The target is a DUF2141 domain-containing protein from Cyanophyceae.

Target sequence: MSDIFITIRNQEGYAMASHQGTLFVAIIQQDGTLISQKPVNWRWADAQFPDLPPGQYTAIAFHESVNPPETSQDVTLGANELLEVRFIYLEPEQQLLDIRIREFPLDL

Starting minibinder: HLSKKEIRKVGYEFLKKYFPDISEEDINMILNGNPGLISVKLKWKIKKTLKEAAKTNEEYRELYEFLFD

Backbone model:
Amino acid sequence: MSDIFITIRNQEGYAMASHQGTLFVAIIQQDGTLISQKPVNWRWADAQFPDLPPGQYTAIAFHESVNPPETSQDVTLGANELLEVRFIYLEPEQQLLDIRIREFPLDL
Amino acid sequence: HLSKKEIRKVGYEFLKKYFPDISEEDINMILNGNPGLISVKLKWKIKKTLKEAAKTNEEYRELYEFLFD
Repeated sequence: MSDIFITIRNQEGYAMASHQGTLFVAIIQQDGTLISQKPVNWRWADAQFPDLPPGQYTAIAFHESVNPPETSQDVTLGANELLEVRFIYLEPEQQLLDIRIREFPLDL
Repeated sequence: HLSKKEIRKVGYEFLKKYFPDISEEDINMILNGNPGLISVKLKWKIKKTLKEAAKTNEEYRELYEFLFD
């Protein structure tokens, strides 16, 4: 079993504060079936999706205050790993800059 | 129940005890700042360790709620 973290960051890697608008994220199966949708934690600017089977998923960020307000990224989740899907926004421009994926093997 | 100052002191002591190699910068980011620079793996380890320790320690339970609720 594995975990996905979706993180929201500015161009300097800080958790991106939201002063307006709704900020939440979702994980769906690649066939479009919704697994879960969660608000982003205000302190960490992330959401954790624990105990997922290995497989194909789509990570989605809904951020009303940026352009585009909805963005997705297809990912492959391996076994016994922690997968970060990081949505990076230029805070001055309120615009999506990049999406980066990092894999961390879980310690045993 | 603990004040914010007291919770941050408990947090500092917890992090030094269970994560002795953690940097002062990371501690400050976690307790006082914007923790975006903290890796998700470190966050995952902290959350797991604190959740377990909080089962038998009321101050750690309050710390858990402060950090993760």

No experiment stands behind the structures or binding outcomes described here; both are computed predictions.

Step 1 makes the binder substitution Lys43Pro, and predicted affinity for the variant goes down. In the parent (the best design so far), Lys43 lies in helix 3, rests against target Phe5 and Trp44, and forms a salt bridge with target Asp46. The variant cannot be placed reliably on the target, so its contacts are unknown. Proline has little reach and lacks the backbone NH used in helical hydrogen bonding, so it may both remove packing and distort the helix. Lys43 stays.

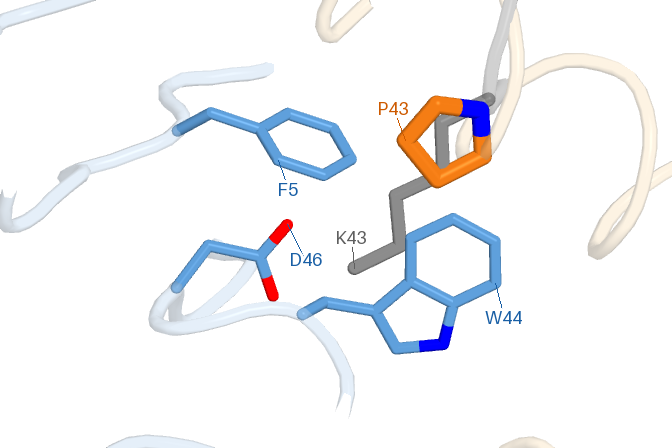
Lys43Pro beside target Phe5, Trp44 and Asp46, with the old side chain gray, the new one orange and target residues blue. The close-ups each come from a single predicted structure, whose polar contacts are dashed; the description keeps to bonds found in a majority of the models.

Step 2 combines Met29Phe + Val40Gln + Lys43Tyr + Phe66Glu. With these in place, predicted binding falls sharply, and no dependable model of the complex emerges. In the parent, Val40 of helix 3 nestles among target Phe5, Leu82, Glu84 and Phe104, Phe66 of helix 4 lies against target Arg43, and Met29 of helix 2 has no lasting contact. A polar glutamine in a largely hydrophobic site is a plausible liability, as is a bulky ring at binder position 43, but the effects cannot be separated. None is kept.

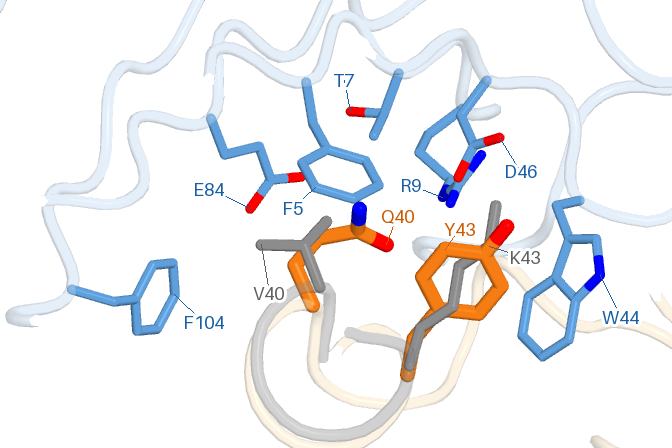
Val40Gln and Lys43Tyr, superimposed on the parent's pose, near target Phe5, Trp44, Asp46, Glu84 and Phe104.

Step 3 introduces Pro35Trp. Once it is in the sequence, affinity is expected to be lower. Binder Pro35, in the loop between helices 2 and 3, fits against target Arg43 and Trp44, whereas the tryptophan variant has no trustworthy bound position. Proline is compact and restricts the backbone, so a large indole may crowd the site or let the loop change shape. The parent stands.

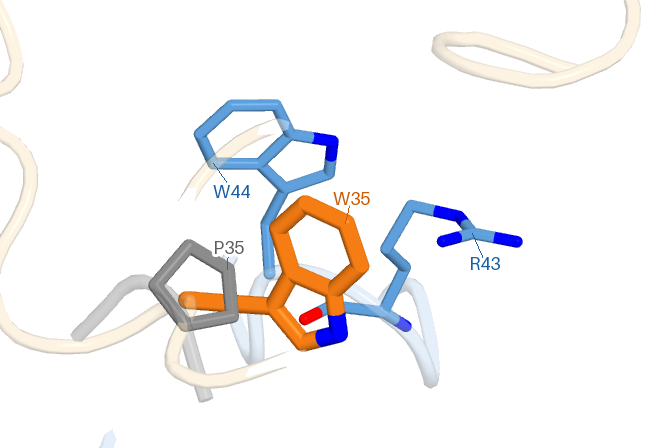
Pro35Trp beside target Arg43 and Trp44.

In step 4, Leu37Met makes essentially no difference to predicted complex formation. Both side chains extend from the same binder loop to touch target Gly13 and Tyr14. They are nonpolar and similar in size, and this surface appears to accept either a branched or a straight chain. Leu37 is retained.

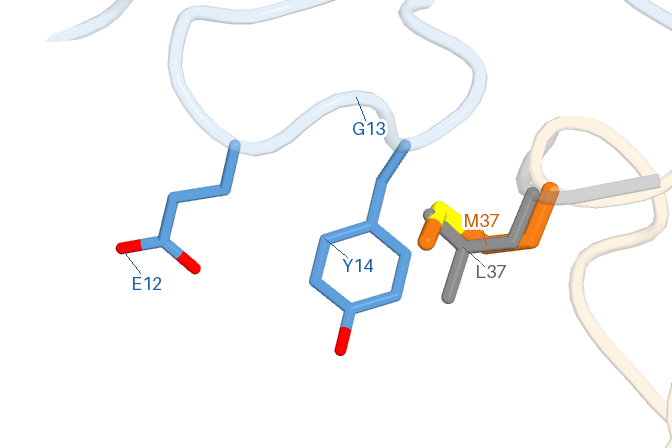
Leu37Met beside target Glu12, Gly13 and Tyr14.

Step 5 tests Leu67Glu, for which predicted affinity stays about the same. Binder Leu67, in helix 4, hydrogen-bonds through its backbone to target Trp44. Glutamate also hydrogen-bonds to that residue and adds a salt bridge to target Arg43, while binder Lys43 gains packing against target Asp46. A surface ion pair often repays little more than the cost of stripping water from its charges, which may be why the added contacts bring no advantage. The parent keeps Leu67.

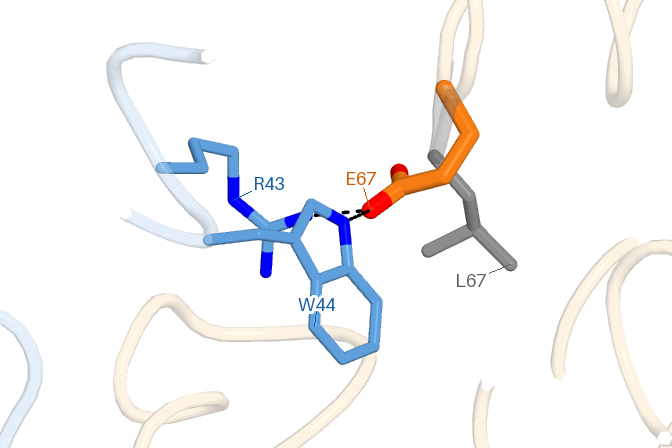
Leu67Glu beside target Arg43 and Trp44.

Step 6 introduces Lys43Glu. With it in place, modelled binding rises. The glutamate preserves packing against target Phe5 and Trp44, but replaces the salt bridge to target Asp46 with a close approach of like charges, so local electrostatics do not explain the gain. Elsewhere, backbone hydrogen bonds appear between binder Phe66 and target Arg43 and between binder Phe68 and target Asn41. One reading is that the binder settles differently and seats its C-terminal end better. The variant becomes the parent.

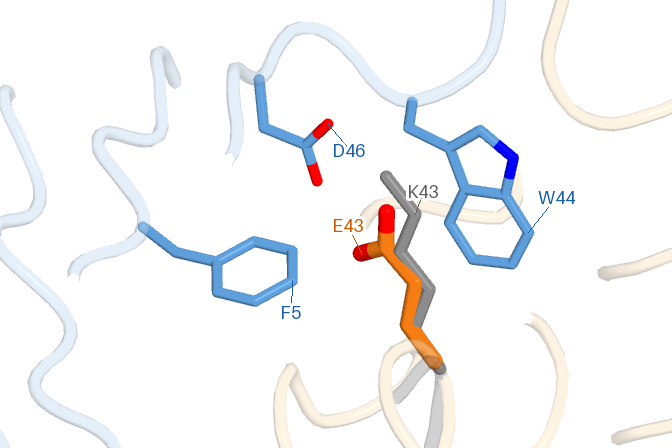
Lys43Glu beside target Phe5, Trp44 and Asp46.

Step 7 makes Glu59Asp, and once it is in the sequence, computed affinity is essentially unchanged. Neither residue at this position in binder helix 4 keeps in touch with the target. Shortening the side chain by a methylene while preserving its charge presumably leaves the interface undisturbed. The parent is retained.

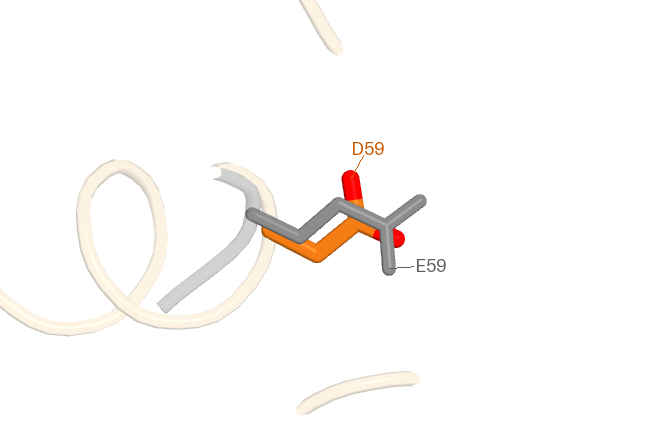
Glu59Asp in the binder, with no target residue near enough to be drawn.

In step 8, Trp44Phe in the binder has little consequence for predicted complex formation. This helix 3 tryptophan hydrogen-bonds to target Asp3 and covers target Phe5, Leu82, Leu106 and Leu108. Phenylalanine retains the contacts with Phe5, Leu82 and Leu106 but gives up the others, and binder Lys41 loses its hydrogen bond to the backbone of target Pro105. Aromatic coverage of the hydrophobic patch thus seems to matter more than these polar links. Tryptophan remains in the parent.

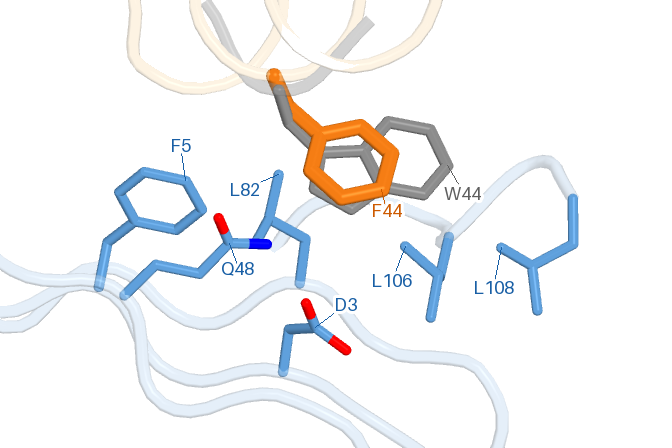
Binder Trp44Phe among target Asp3, Phe5, Gln48, Leu82, Leu106 and Leu108.

Step 9 combines Lys41Tyr + Lys45Glu + Glu59Asp + Tyr64Phe, and predicted affinity for the variant goes up. In the parent, Lys41 of helix 3 leans on target Phe104, hydrogen-bonds to the backbone of target Pro105 and pairs with target Asp107. Tyrosine trades those polar links for broader packing across target Leu82, Phe104 and Leu106, a nonpolar surface well suited to a ring. Binder positions 45, 59 and 64 have no persistent target contact before or after, and Glu59Asp alone is neutral. Tyr41 is therefore the likeliest source of the gain, although no variant isolates it. All four substitutions pass into the new parent.

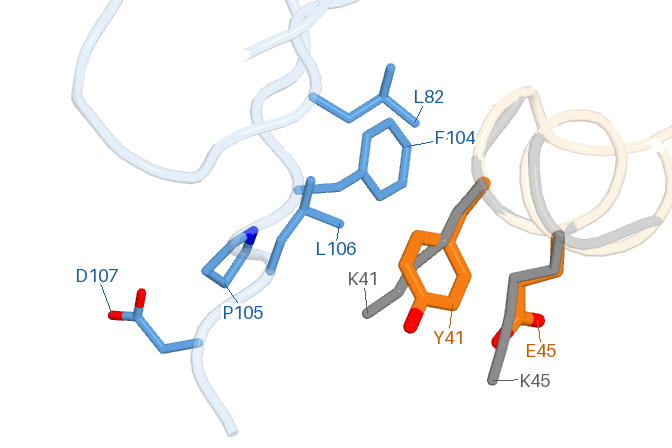
Lys41Tyr and Lys45Glu, shown with target Leu82, Phe104, Pro105, Leu106 and Asp107.

Step 10 introduces Ile30Asp + Pro35Met + Ile38Val + Val40Glu. With these in place, predicted binding falls steeply, and the bound arrangement becomes uncertain. The parent's Ile30, Pro35 and Ile38 all gather around target Trp44, while its Val40 occupies the site formed by target Phe5, Leu82, Glu84 and Phe104. The set therefore alters both regions at once. Glutamate at binder position 40 would bring a charge among hydrophobic groups and next to another carboxylate, a likely penalty, though the other substitutions may contribute. The set is discarded.

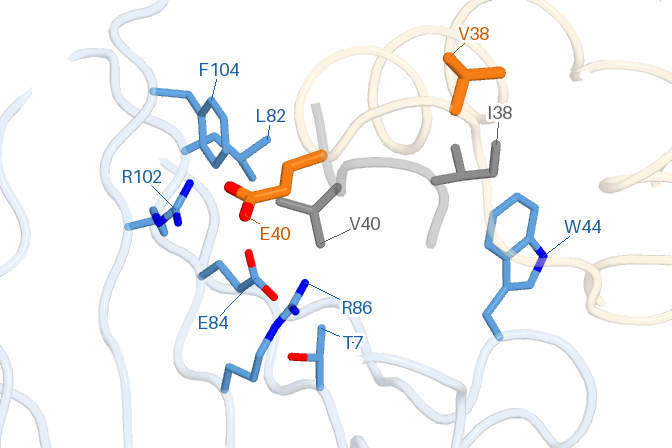
Val40Glu and Ile38Val, superimposed on the parent's pose, near target Trp44, Leu82, Glu84, Arg86 and Phe104.

Step 11 tests Leu31Phe + Asn34Met + Ile38Val + Glu43Leu. Once these are in the sequence, affinity is expected to be much lower. Binder Asn34 lies against target Tyr14 and Ala15 and hydrogen-bonds to the Ala15 backbone; methionine, lacking the amide, keeps only the Tyr14 contact. In the binder, Val38 no longer holds target Trp44, Leu43 touches that tryptophan but loses target Phe5, and Phe31 lacks leucine's glancing contact with target Arg43. Binder Val40 also parts from target Phe104, and binder Tyr41 from target Leu82. The interface seems to loosen broadly, with no single cause identifiable, and the parent stands.

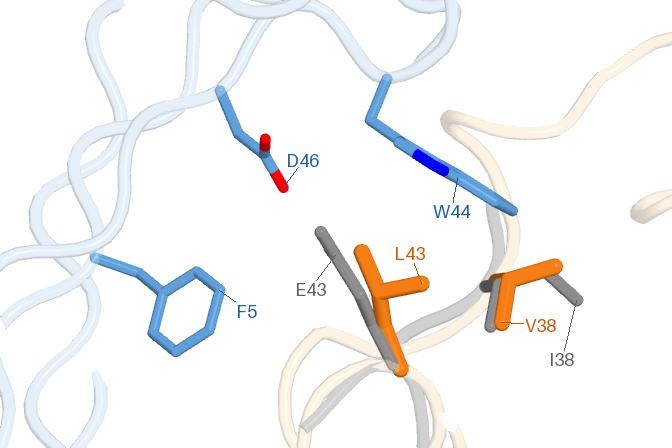
Glu43Leu and Ile38Val beside target Phe5, Trp44 and Asp46.

In step 12, Ile30Gly leaves predicted complex formation much as it was. Isoleucine reaches from binder helix 2 to target Trp44; glycine loses that contact but makes a backbone hydrogen bond to target Arg43. Either the packing contributes little or the hydrogen bond offsets its loss. Removal of this isoleucine is thus unlikely to explain step 10 alone, although aspartate could carry its own penalty. Ile30 is retained.

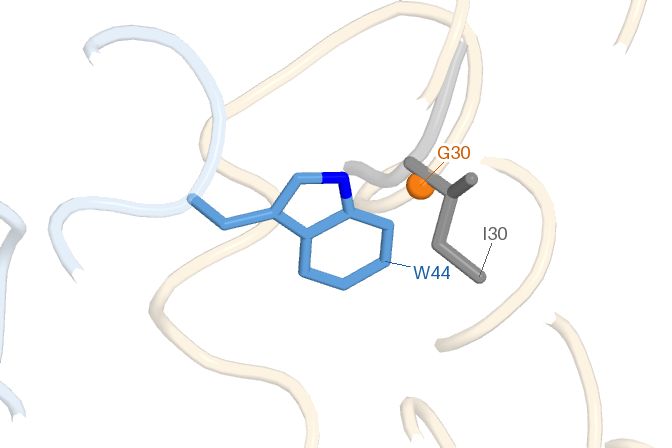
Ile30Gly beside target Trp44.

Step 13 makes Val40His, and predicted affinity for the variant drops a long way. Valine fits among target Phe5, Leu82, Glu84 and Phe104, whereas histidine yields no credible placement of the binder. Its larger, more polar ring probably cannot be accommodated against these strands. A change at binder position 40 is here sufficient for a large loss, which strengthens the suspicion about glutamine and glutamate in steps 2 and 10. Val40 stays.

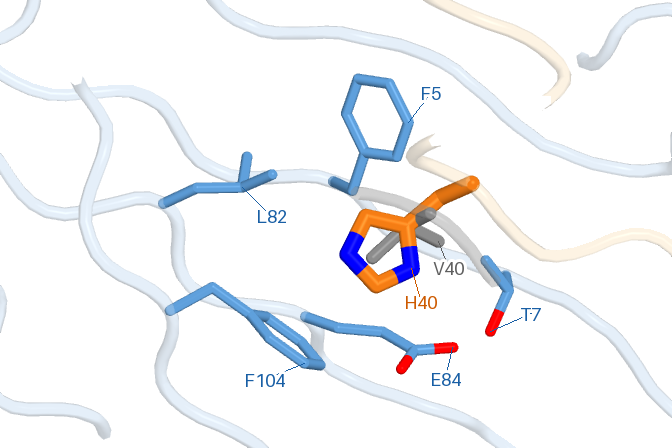
Val40His among target Phe5, Thr7, Leu82, Glu84 and Phe104.

Step 14 restores a starting residue through Glu43Lys. With it in place, modelled binding falls. Lysine keeps the contacts with target Phe5 and Trp44 and both touches and pairs with target Asp46, but the backbone hydrogen bond between binder Phe66 and target Arg43 disappears. This mirrors step 6 in a different background. The predictions follow that distant hydrogen bond and run against the local charge pairing, although they do not establish the bond as the cause. Glu43 is retained.

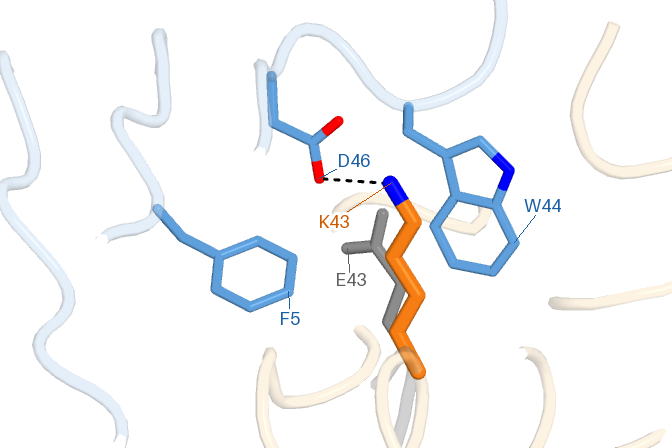
Glu43Lys beside target Phe5, Trp44 and Asp46.

Step 15 introduces Ile38Lys, and once it is in the sequence, computed affinity is lower. The binder's loop isoleucine rests on target Trp44, while lysine leaves the indole and only grazes target Arg86. A new backbone hydrogen bond between binder Leu31 and target Arg43 does not make up the difference. Lost hydrophobic contact is the probable cause, consistent with the shorter valine losing the same contact in step 11. The parent keeps Ile38.

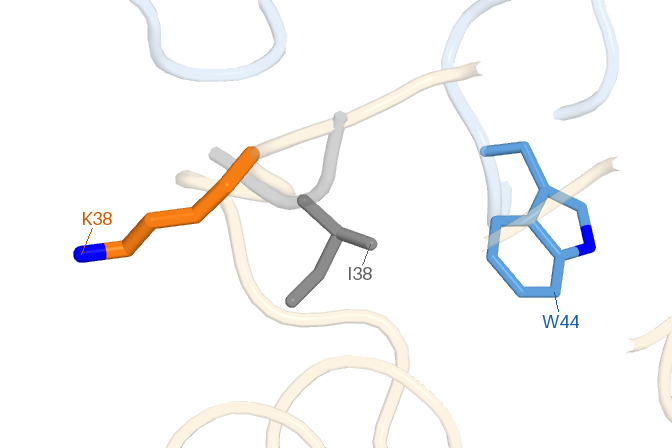
Ile38Lys beside target Trp44.

In step 16, the predicted consequence of Asn32Tyr for complex formation is a gain. Neither residue at this position in binder helix 2 makes sustained contact with the target, and the only change noted elsewhere is that binder Val40 loses touch with target Phe104. The contacts do not explain the result. An effect on the binder's own conformation is possible but unproven. Tyr32 is carried forward.

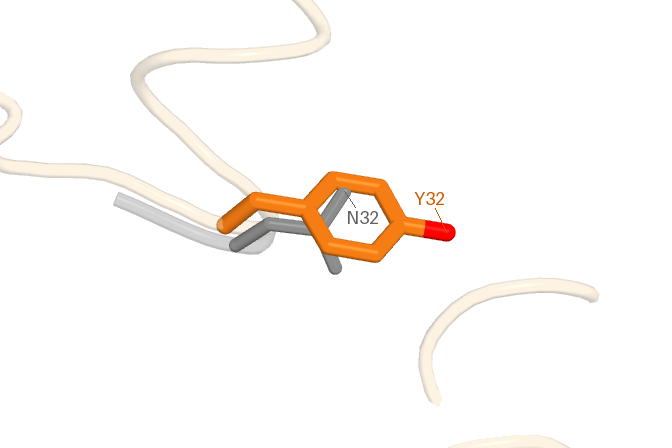
Asn32Tyr in the binder, with no target residue near enough to be drawn.

The best design overall carries Asn32Tyr + Lys41Tyr + Lys43Glu + Lys45Glu + Glu59Asp + Tyr64Phe. It is predicted to bind far better than the starting minibinder, and its interface is modelled with confidence.

Final sequence: HLSKKEIRKVGYEFLKKYFPDISEEDINMILYGNPGLISVYLEWEIKKTLKEAAKTNEDYRELFEFLFD

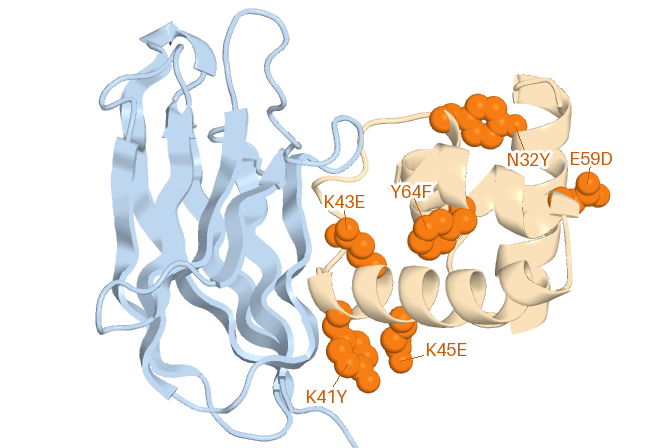
The whole final complex, with the target pale blue, the binder pale orange and the side chains that differ from the start as orange spheres.

The predictions favor a binder that covers the target's hydrophobic patch of Phe5, Leu82, Phe104 and Leu106 while also holding the loop around target Trp44. On the patch, they favor a small nonpolar residue at binder position 40, an aromatic one at 44, where tryptophan and phenylalanine serve about equally, and probably tyrosine at 41. Around target Trp44, they favor the binder's compact Pro35 and hydrophobic Ile38, supported by backbone hydrogen bonds from binder residues 66 to 69 to target Asn41, Arg43 and Trp44. Binder position 43 does better with glutamate than lysine, despite the nearby target Asp46, and position 32 does better with tyrosine than asparagine for reasons that remain unclear. Binder Asn34 supplies a hydrogen bond to target Ala15, though its value is not tested alone, and binder positions 30, 37 and 67 allow some variation.

The changes to avoid, according to the same predictions, are larger polar or charged residues at binder position 40, proline at 43, a bulky ring at 35 and lysine at 38. Added salt bridges bring no predicted benefit at the positions tried, so the preference is for close nonpolar packing with the backbone hydrogen bonds preserved.